The surface of homoserine kinase covered by this binder combines a hydrophobic patch, rich in isoleucine, valine and leucine, with several acidic side chains, and spans both helices and loops. A 71-residue minibinder engaged it through its first and third helices. All complexes described here were modeled, and every binding outcome is a prediction drawn from them, not a measurement.

Target sequence: MDSIRVFAPATVANVACGFDIFGFAVTSPGDIITLTRRDEPGVVITDIIGDGGRLPREADRNTAGIAIQTYLRHIKRTDVGVEAVLQKQMPLGSGLGSSAASAVAGVYAINELLGRPLTTRQLIPFAMEGERIACGSAHADNVGPSLLGGFVVIRSYSPLDVIRINTPATLFCTLVHPDIEVNTKDARFILKNEVSLKNTITQMGNVAGLIAGLMSPDYDLISRSLVDVIIEPVRSILIPEFNEVKQAAVDNGALGCSISGSGPSMFALSRDAETAERVGAAMQQAFLSVGITSEAYVSEINREGPKVILK

Starting binder sequence: MTEQERYLEKYIEIVIRVLRDAHGVENEDDFEELRRKLREAFERTKNNKGGEVYRELQWVVIRQFRKIRRR

Computed backbone of the complex, before any changes:
């Protein structure tokens, strides 16, 4: 196989009550990588499309490049040469798992190109290393769902224990990305490192309720469990019109609505596609009422994860 | 009062509530400085594109959090 083209999905991390431990994949947007074999060893990124020139093209500074390099070192195949073209189909710093999707696309593509010497699950550490080196931290709650598909629970970080759970057959996500930027480091900086026992107990109840609701399934339980009493009240101050956008989603039939990852994107979950589309339009209108344009993406939960794109 | 001005006053109230409730800030001088700086940033940028206004408000909030937490 001389060339391969792979799509890796965007993700929603945290999912209200599950800060740092929940994430799920969506079907759109995502990133695409094209890998082409070359005779000379090493990873060369020849183009990045859709980044506005902002991402490094040096493989050892790029999340996808690092993920591929780390993978190749692990399997003792540093003799392999590839050229990479990365197509970014989502904004940088958007709360949609953009860097994780790129890392996942890269490592999934090289593993497929070389005949799948490793399982998909075995690829997680390489994608996480790409994020750690390029971005300063590894986000298993984006990498996990982007690579494995579906809804993912990070039971433990050390040792890493990533669990995929079943979700209702009909569950739709609306993502709305307002045309503003939130720095992930700033979003984490404004969080307090300690929380009250009362809020901890409430959040644990919401975590348990959300998982139980997803697996039953029980949409009413999902809805009342999509509550973040710890992170959202603080981070929402970085998203203009947050309360109004959230209320617009709920008023139009969403099960719940919160911040996607560190923001500024917001997600909502809905029982059907028509509701999800209506919710998206209402959320966008709420942003527009204060002069903020936005992009909306509606999809089911992506159970497949990455896929090879056929010509 | 314009929609953006009503938004600003509501936003100030929300930020102060977060500082008080989540971070235990009690100093009224800190709240007054925050109000002043947010209003100043709004006045400088209110005729710009909407994202620019809110980016400036974000910067004020982050800088004030850094100042308060440094003490």

Each variant was built on the running best, initially the starting binder, and compared with it. Residues cited with numbers up to 71 belong to the binder, and those from 179 upward to the target.

## Variant 1: K10V and V18L

In helix 1, Lys10 formed a salt bridge with target Glu244, and Val18 rested against Val234 and Ile237. Together, K10V and V18L were predicted to impair binding. The binder could not be placed reliably, so no contacts explained the result, and neither swap was kept.

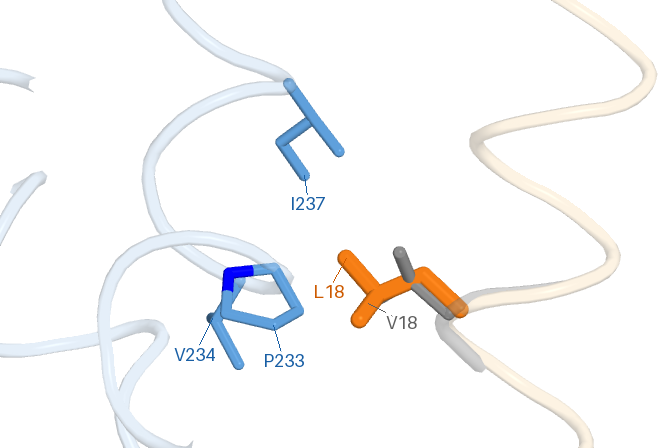
V18L beside target Pro233, Val234 and Ile237, with the old side chain gray, the new one orange and target residues blue. Each close-up shows one of several predicted models, with close polar atoms joined by dashes; the discussion ignores those that don't recur across predictions.

## Variant 2: V18F, H23E and Y54K

Besides Val18, these swaps replaced His23, which hydrogen-bonded to the target's Ile190 backbone and touched Lys192, and Tyr54, which lay against Pro240, Val290 and Ile292. Affinity was expected to fall sharply. No dependable pose emerged. Crowding at position 18 or the new charges could have been responsible.

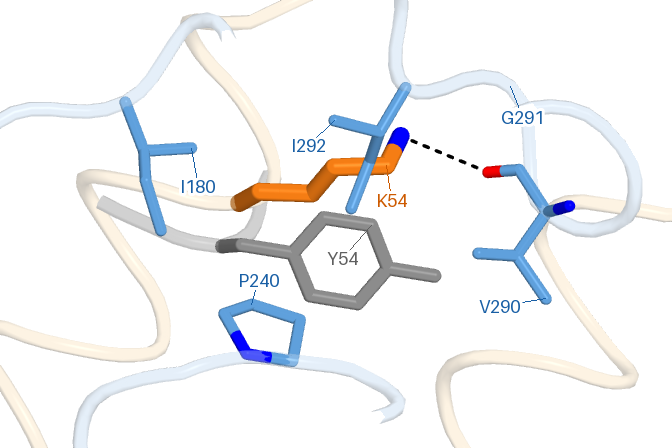
Y54K with target Ile180, Pro240, Val290 and Ile292.

## Variant 3: K10Y

K10Y put an aromatic ring in place of the lysine paired with target Glu244. Predicted binding was essentially unchanged, and the running best stood. Tyr10 leaned on Glu244 and hydrogen-bonded to Asn243. Elsewhere, Tyr7 gained a hydrogen bond to the Glu241 backbone, while Gln58 lost its packing against Leu238. The salt bridge was apparently either minor or compensated for.

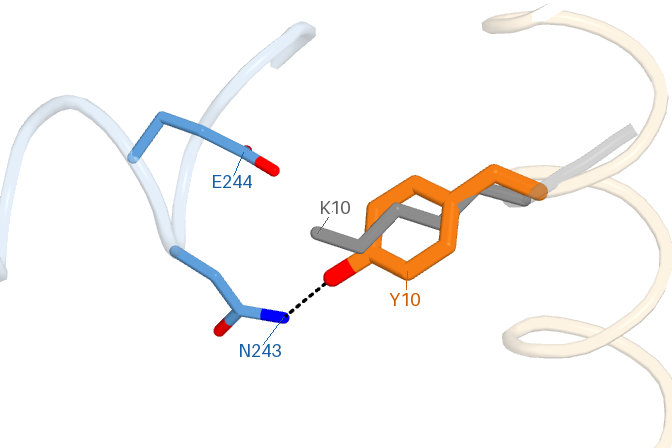
K10Y with target Asn243 and Glu244.

## Variant 4: V18G and Y54K

V18G removed the side chain touching target Val234 and Ile237, while Y54K replaced the ring beside Pro240. The pair was expected to reduce affinity and was dropped. The binder's placement was uncertain, but both swaps plausibly sacrificed hydrophobic contact, and glycine also tends to destabilize helices.

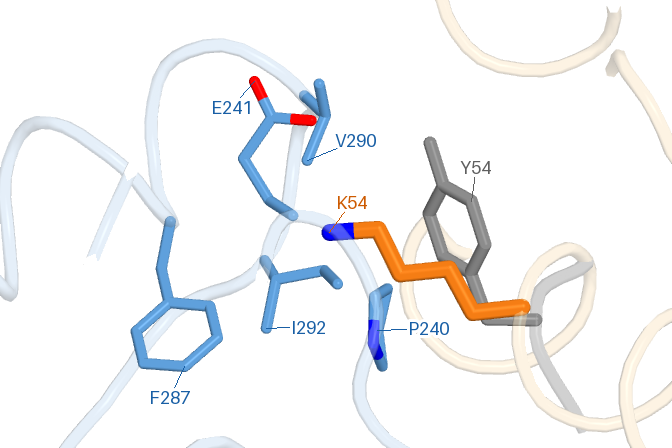
Y54K, overlaid on the earlier design's pose, with target Pro240, Glu241, Phe287, Val290 and Ile292.

## Variant 5: Y7K

Tyr7, in helix 1, lay against target Glu241. Y7K was predicted to improve binding greatly, and the variant became the running best. Lys7 preserved the packing and added a salt bridge to Glu241. Lysine probably suited the site because its aliphatic stem can lie along the glutamate while its amine pairs with the carboxylate.

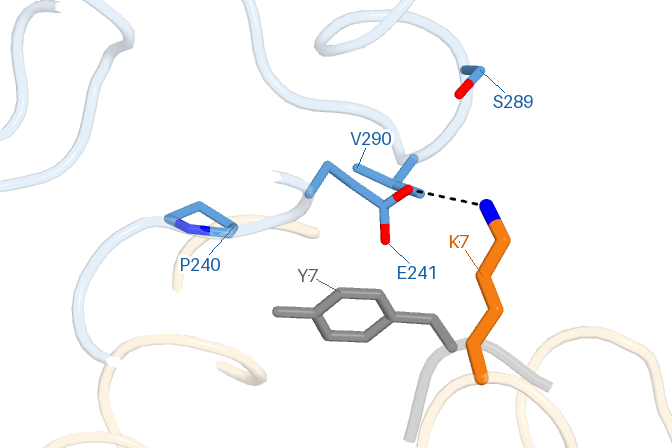
Y7K with target Pro240, Glu241, Ser289 and Val290.

## Variant 6: V18L and Y54M

V18L enlarged the residue facing target Val234 and Ile237, and Y54M exchanged the ring on Pro240 for a flexible chain. A large loss of affinity was predicted, and the swaps were discarded. No trustworthy pose was available to explain it, although hydrophobicity alone seemed insufficient at one or both positions.

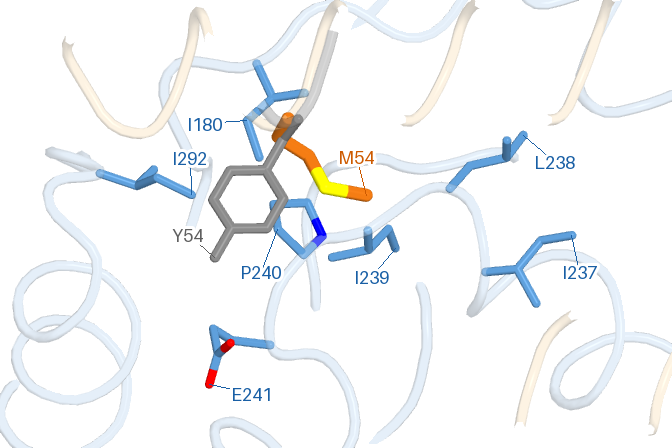
Y54M with target Ile180, Leu238, Ile239, Pro240 and Ile292.

## Variant 7: Y54F and R66K

In helix 3, Y54F removed the hydroxyl from the ring contacting target Pro240, Val290 and Ile292. R66K replaced an arginine that paired with Asp186 and touched Phe189. The combination was expected to enhance affinity and was carried forward. Phe54 retained Pro240 but otherwise shifted to Ile180, Leu238 and Ile239, whereas Lys66 reproduced the arginine's contacts. A better fit of the nonpolar ring was a plausible reason, though neither swap was tested alone.

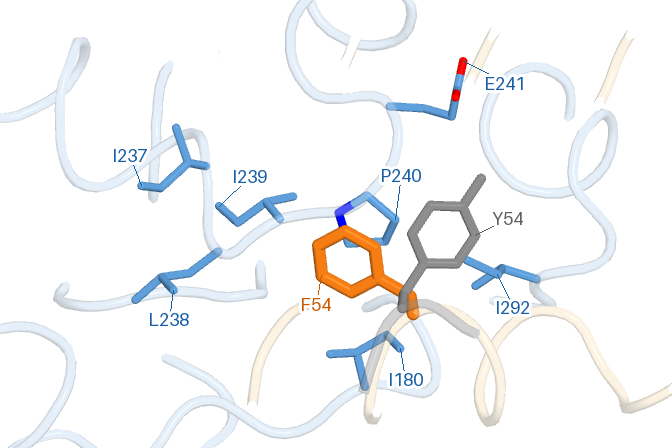
Y54F with target Ile180, Leu238, Ile239 and Pro240.

## Variant 8: R55K

Arg55 only grazed target Asp179 and Ile180. R55K left predicted binding about the same and was not adopted. Lys55 made no persistent contact, suggesting that the arginine had contributed little in this design.

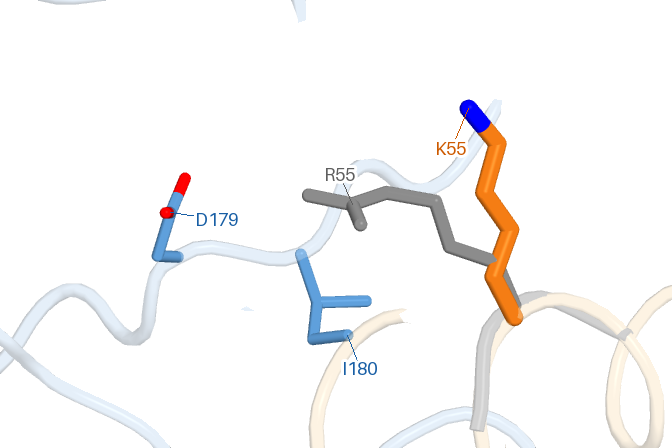
R55K with target Asp179 and Ile180.

## Variant 9: F65Y and K66F

Phe65 covered target Ile190 and Ile237, and Lys66 engaged Asp186 and Phe189. F65Y with K66F was predicted to impair binding severely, so the running best held. Tyr65 traded Ile237 for Phe189, and Phe66 touched Phe189 but formed no salt bridge. Val61 also lost Ile237, although the Ala22 backbone gained a hydrogen bond to Lys192. Poorer coverage of Ile237, perhaps compounded by the missing charge pair, was a likely cause.

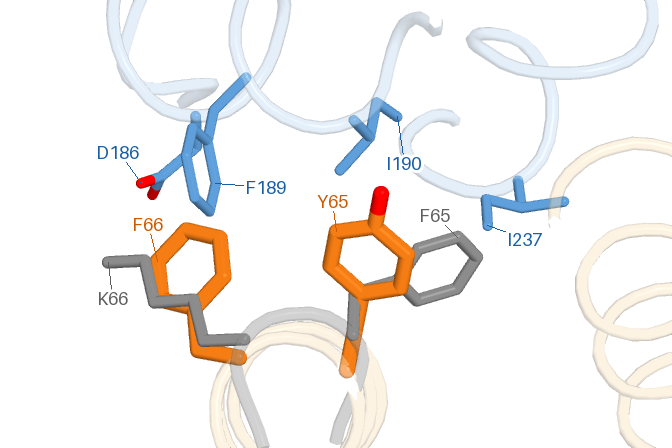
F65Y and K66F with target Asp186, Phe189, Ile190 and Ile237.

## Variant 10: G51S

Gly51, in helix 3, made only glancing contact with target loop residues Asp179, Ile180, Gly291 and Ile292. G51S was predicted to improve binding and entered the running best. Ser51 settled against Asp179, while Gln58 lost its packing against Leu238. A small polar side chain may have filled a gap beside the aspartate or steadied the helix.

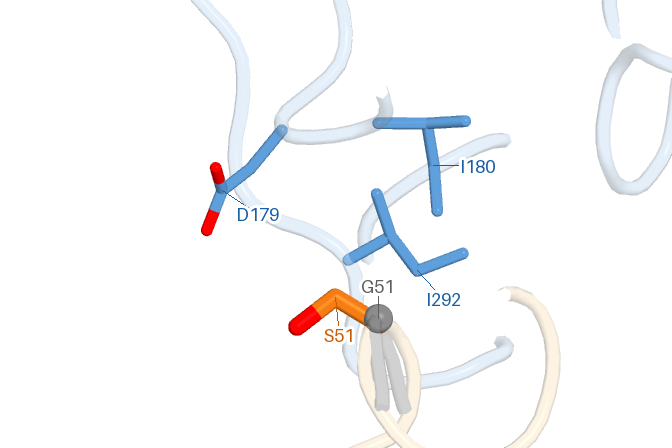
G51S with target Asp179, Ile180 and Ile292.

## Variant 11: K10H and I62L

K10H replaced the partner of target Glu244, and I62L reshaped the side chain lying on Asp186 and Leu238. No appreciable change in affinity was expected, and neither was retained. His10 had no stable target contact, while Leu62 kept both neighbors. The Glu244 salt bridge again appeared dispensable.

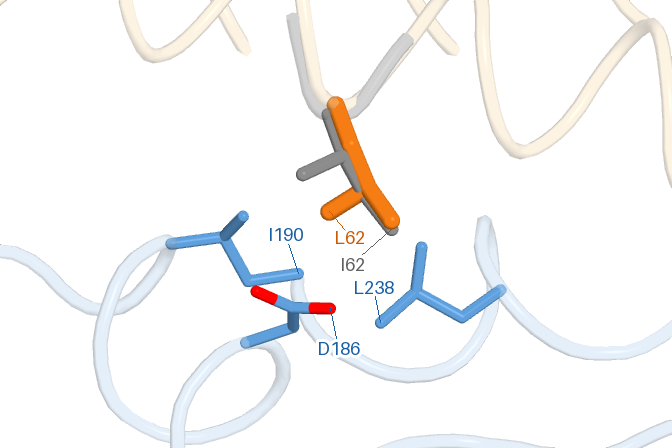
I62L with target Asp186, Ile190 and Leu238.

## Variant 12: S51I

S51I put a branched hydrophobic residue where serine touched target Asp179. It was expected to reduce affinity substantially, and serine stayed. Ile51 reached both Asp179 and Ile180, but Lys7 lost contact with Val290, Val18 with Ile237, and Gln58 its hydrogen bond to the Glu181 backbone. Losses in both helices suggested that the extra bulk had displaced the binder.

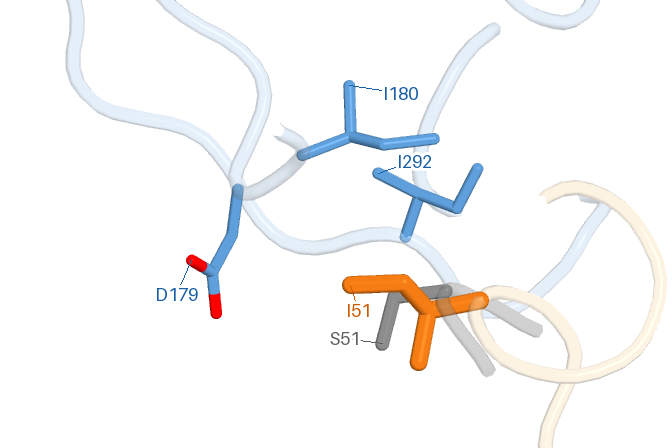
S51I with target Asp179, Ile180 and Ile292.

## Variant 13: R55A and K66H

R55A shortened a residue that brushed target Ile180, and K66H replaced the lysine contacting Asp186 and Phe189. Binding was predicted to remain similar, leaving the running best in place. Ala55 made no lasting contact, and His66 kept only Phe189. The Asp186 salt bridge therefore seemed nonessential, and its loss alone was unlikely to explain variant 9.

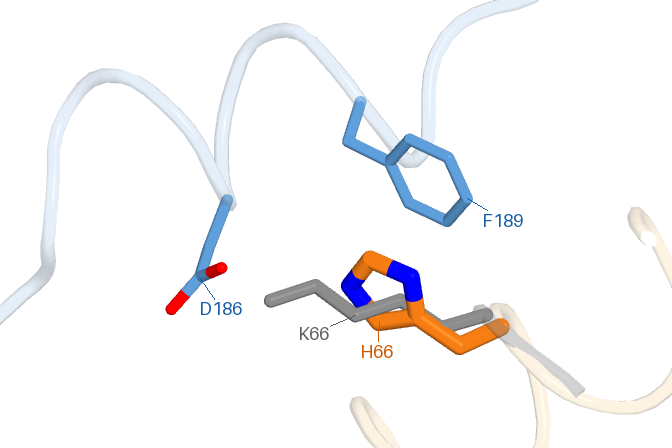
K66H with target Asp186 and Phe189.

## Variant 14: I14K, A22V and R69L

Before these swaps, Ile14 lay just within reach of target Ile237 and Asn243, as did Ala22 of Lys192 and Val234. Arg69 rested on Phe189 and hydrogen-bonded to the Phe189 and Leu191 backbones. The three swaps were predicted to improve binding and were kept. Lys14 hydrogen-bonded to Ser236 and lay along Ile237, Val22 met Val234, and Leu69 stayed on Phe189 without the hydrogen bonds. Val18 lost Ile237. The new helix 1 contacts may have outweighed these losses, but no single swap could be credited.

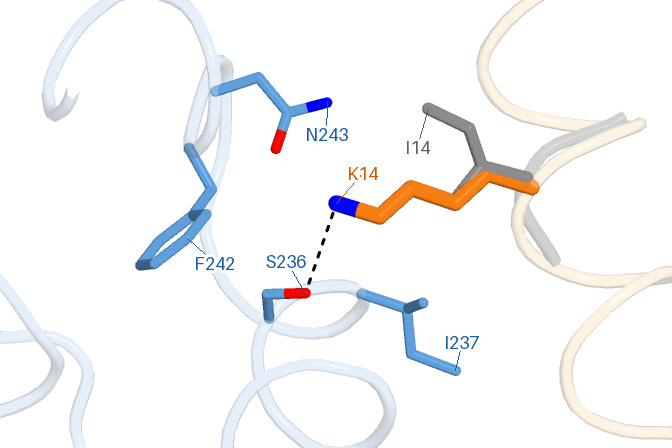
I14K with target Ser236, Ile237, Phe242 and Asn243.

## The resulting design

Variant 14 was the best overall. It carried Y7K, I14K, A22V, G51S, Y54F, R66K and R69L, had a confidently modeled interface, and was predicted to bind far better than the starting binder.

Final binder sequence: MTEQERKLEKYIEKVIRVLRDVHGVENEDDFEELRRKLREAFERTKNNKGSEVFRELQWVVIRQFKKILRR

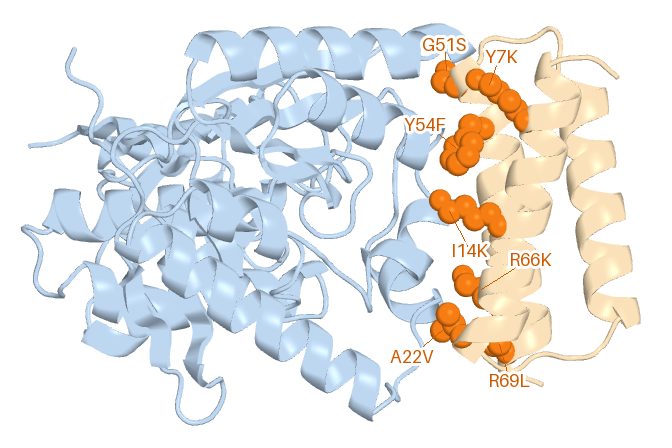
The final complex, with the target pale blue, the binder pale orange and side chains that differ from the start as orange spheres.

The predictions favored hydrophobic coverage of target Ile237 and its neighbors. Binder Tyr11, Lys14, Val15, Val61 and Phe65 surrounded Ile237, valines at 18 and 22 met Val234, and Phe54 lay among Ile180, Leu238, Ile239 and Pro240. Isoleucine or leucine served at 62, while residues 66, 69 and 70 covered Phe189. Among polar contacts, the clearest preferences were lysine at 7, opposite Glu241, and a small serine at 51, beside Asp179. Tyr11, His23, Arg55 and Gln58 supplied hydrogen bonds to the target backbone. Positions 10 and 55 appeared tolerant, although Arg55 paired with Asp179 in the final model.

The predictions argued against a bulky branched residue at 51 and against tyrosine at 65 combined with phenylalanine at 66. They also disfavored every variant that replaced Val18 or put lysine or methionine at 54. Those swaps were never isolated, but valine at 18 and a nonpolar aromatic ring at 54 remained the best-supported choices.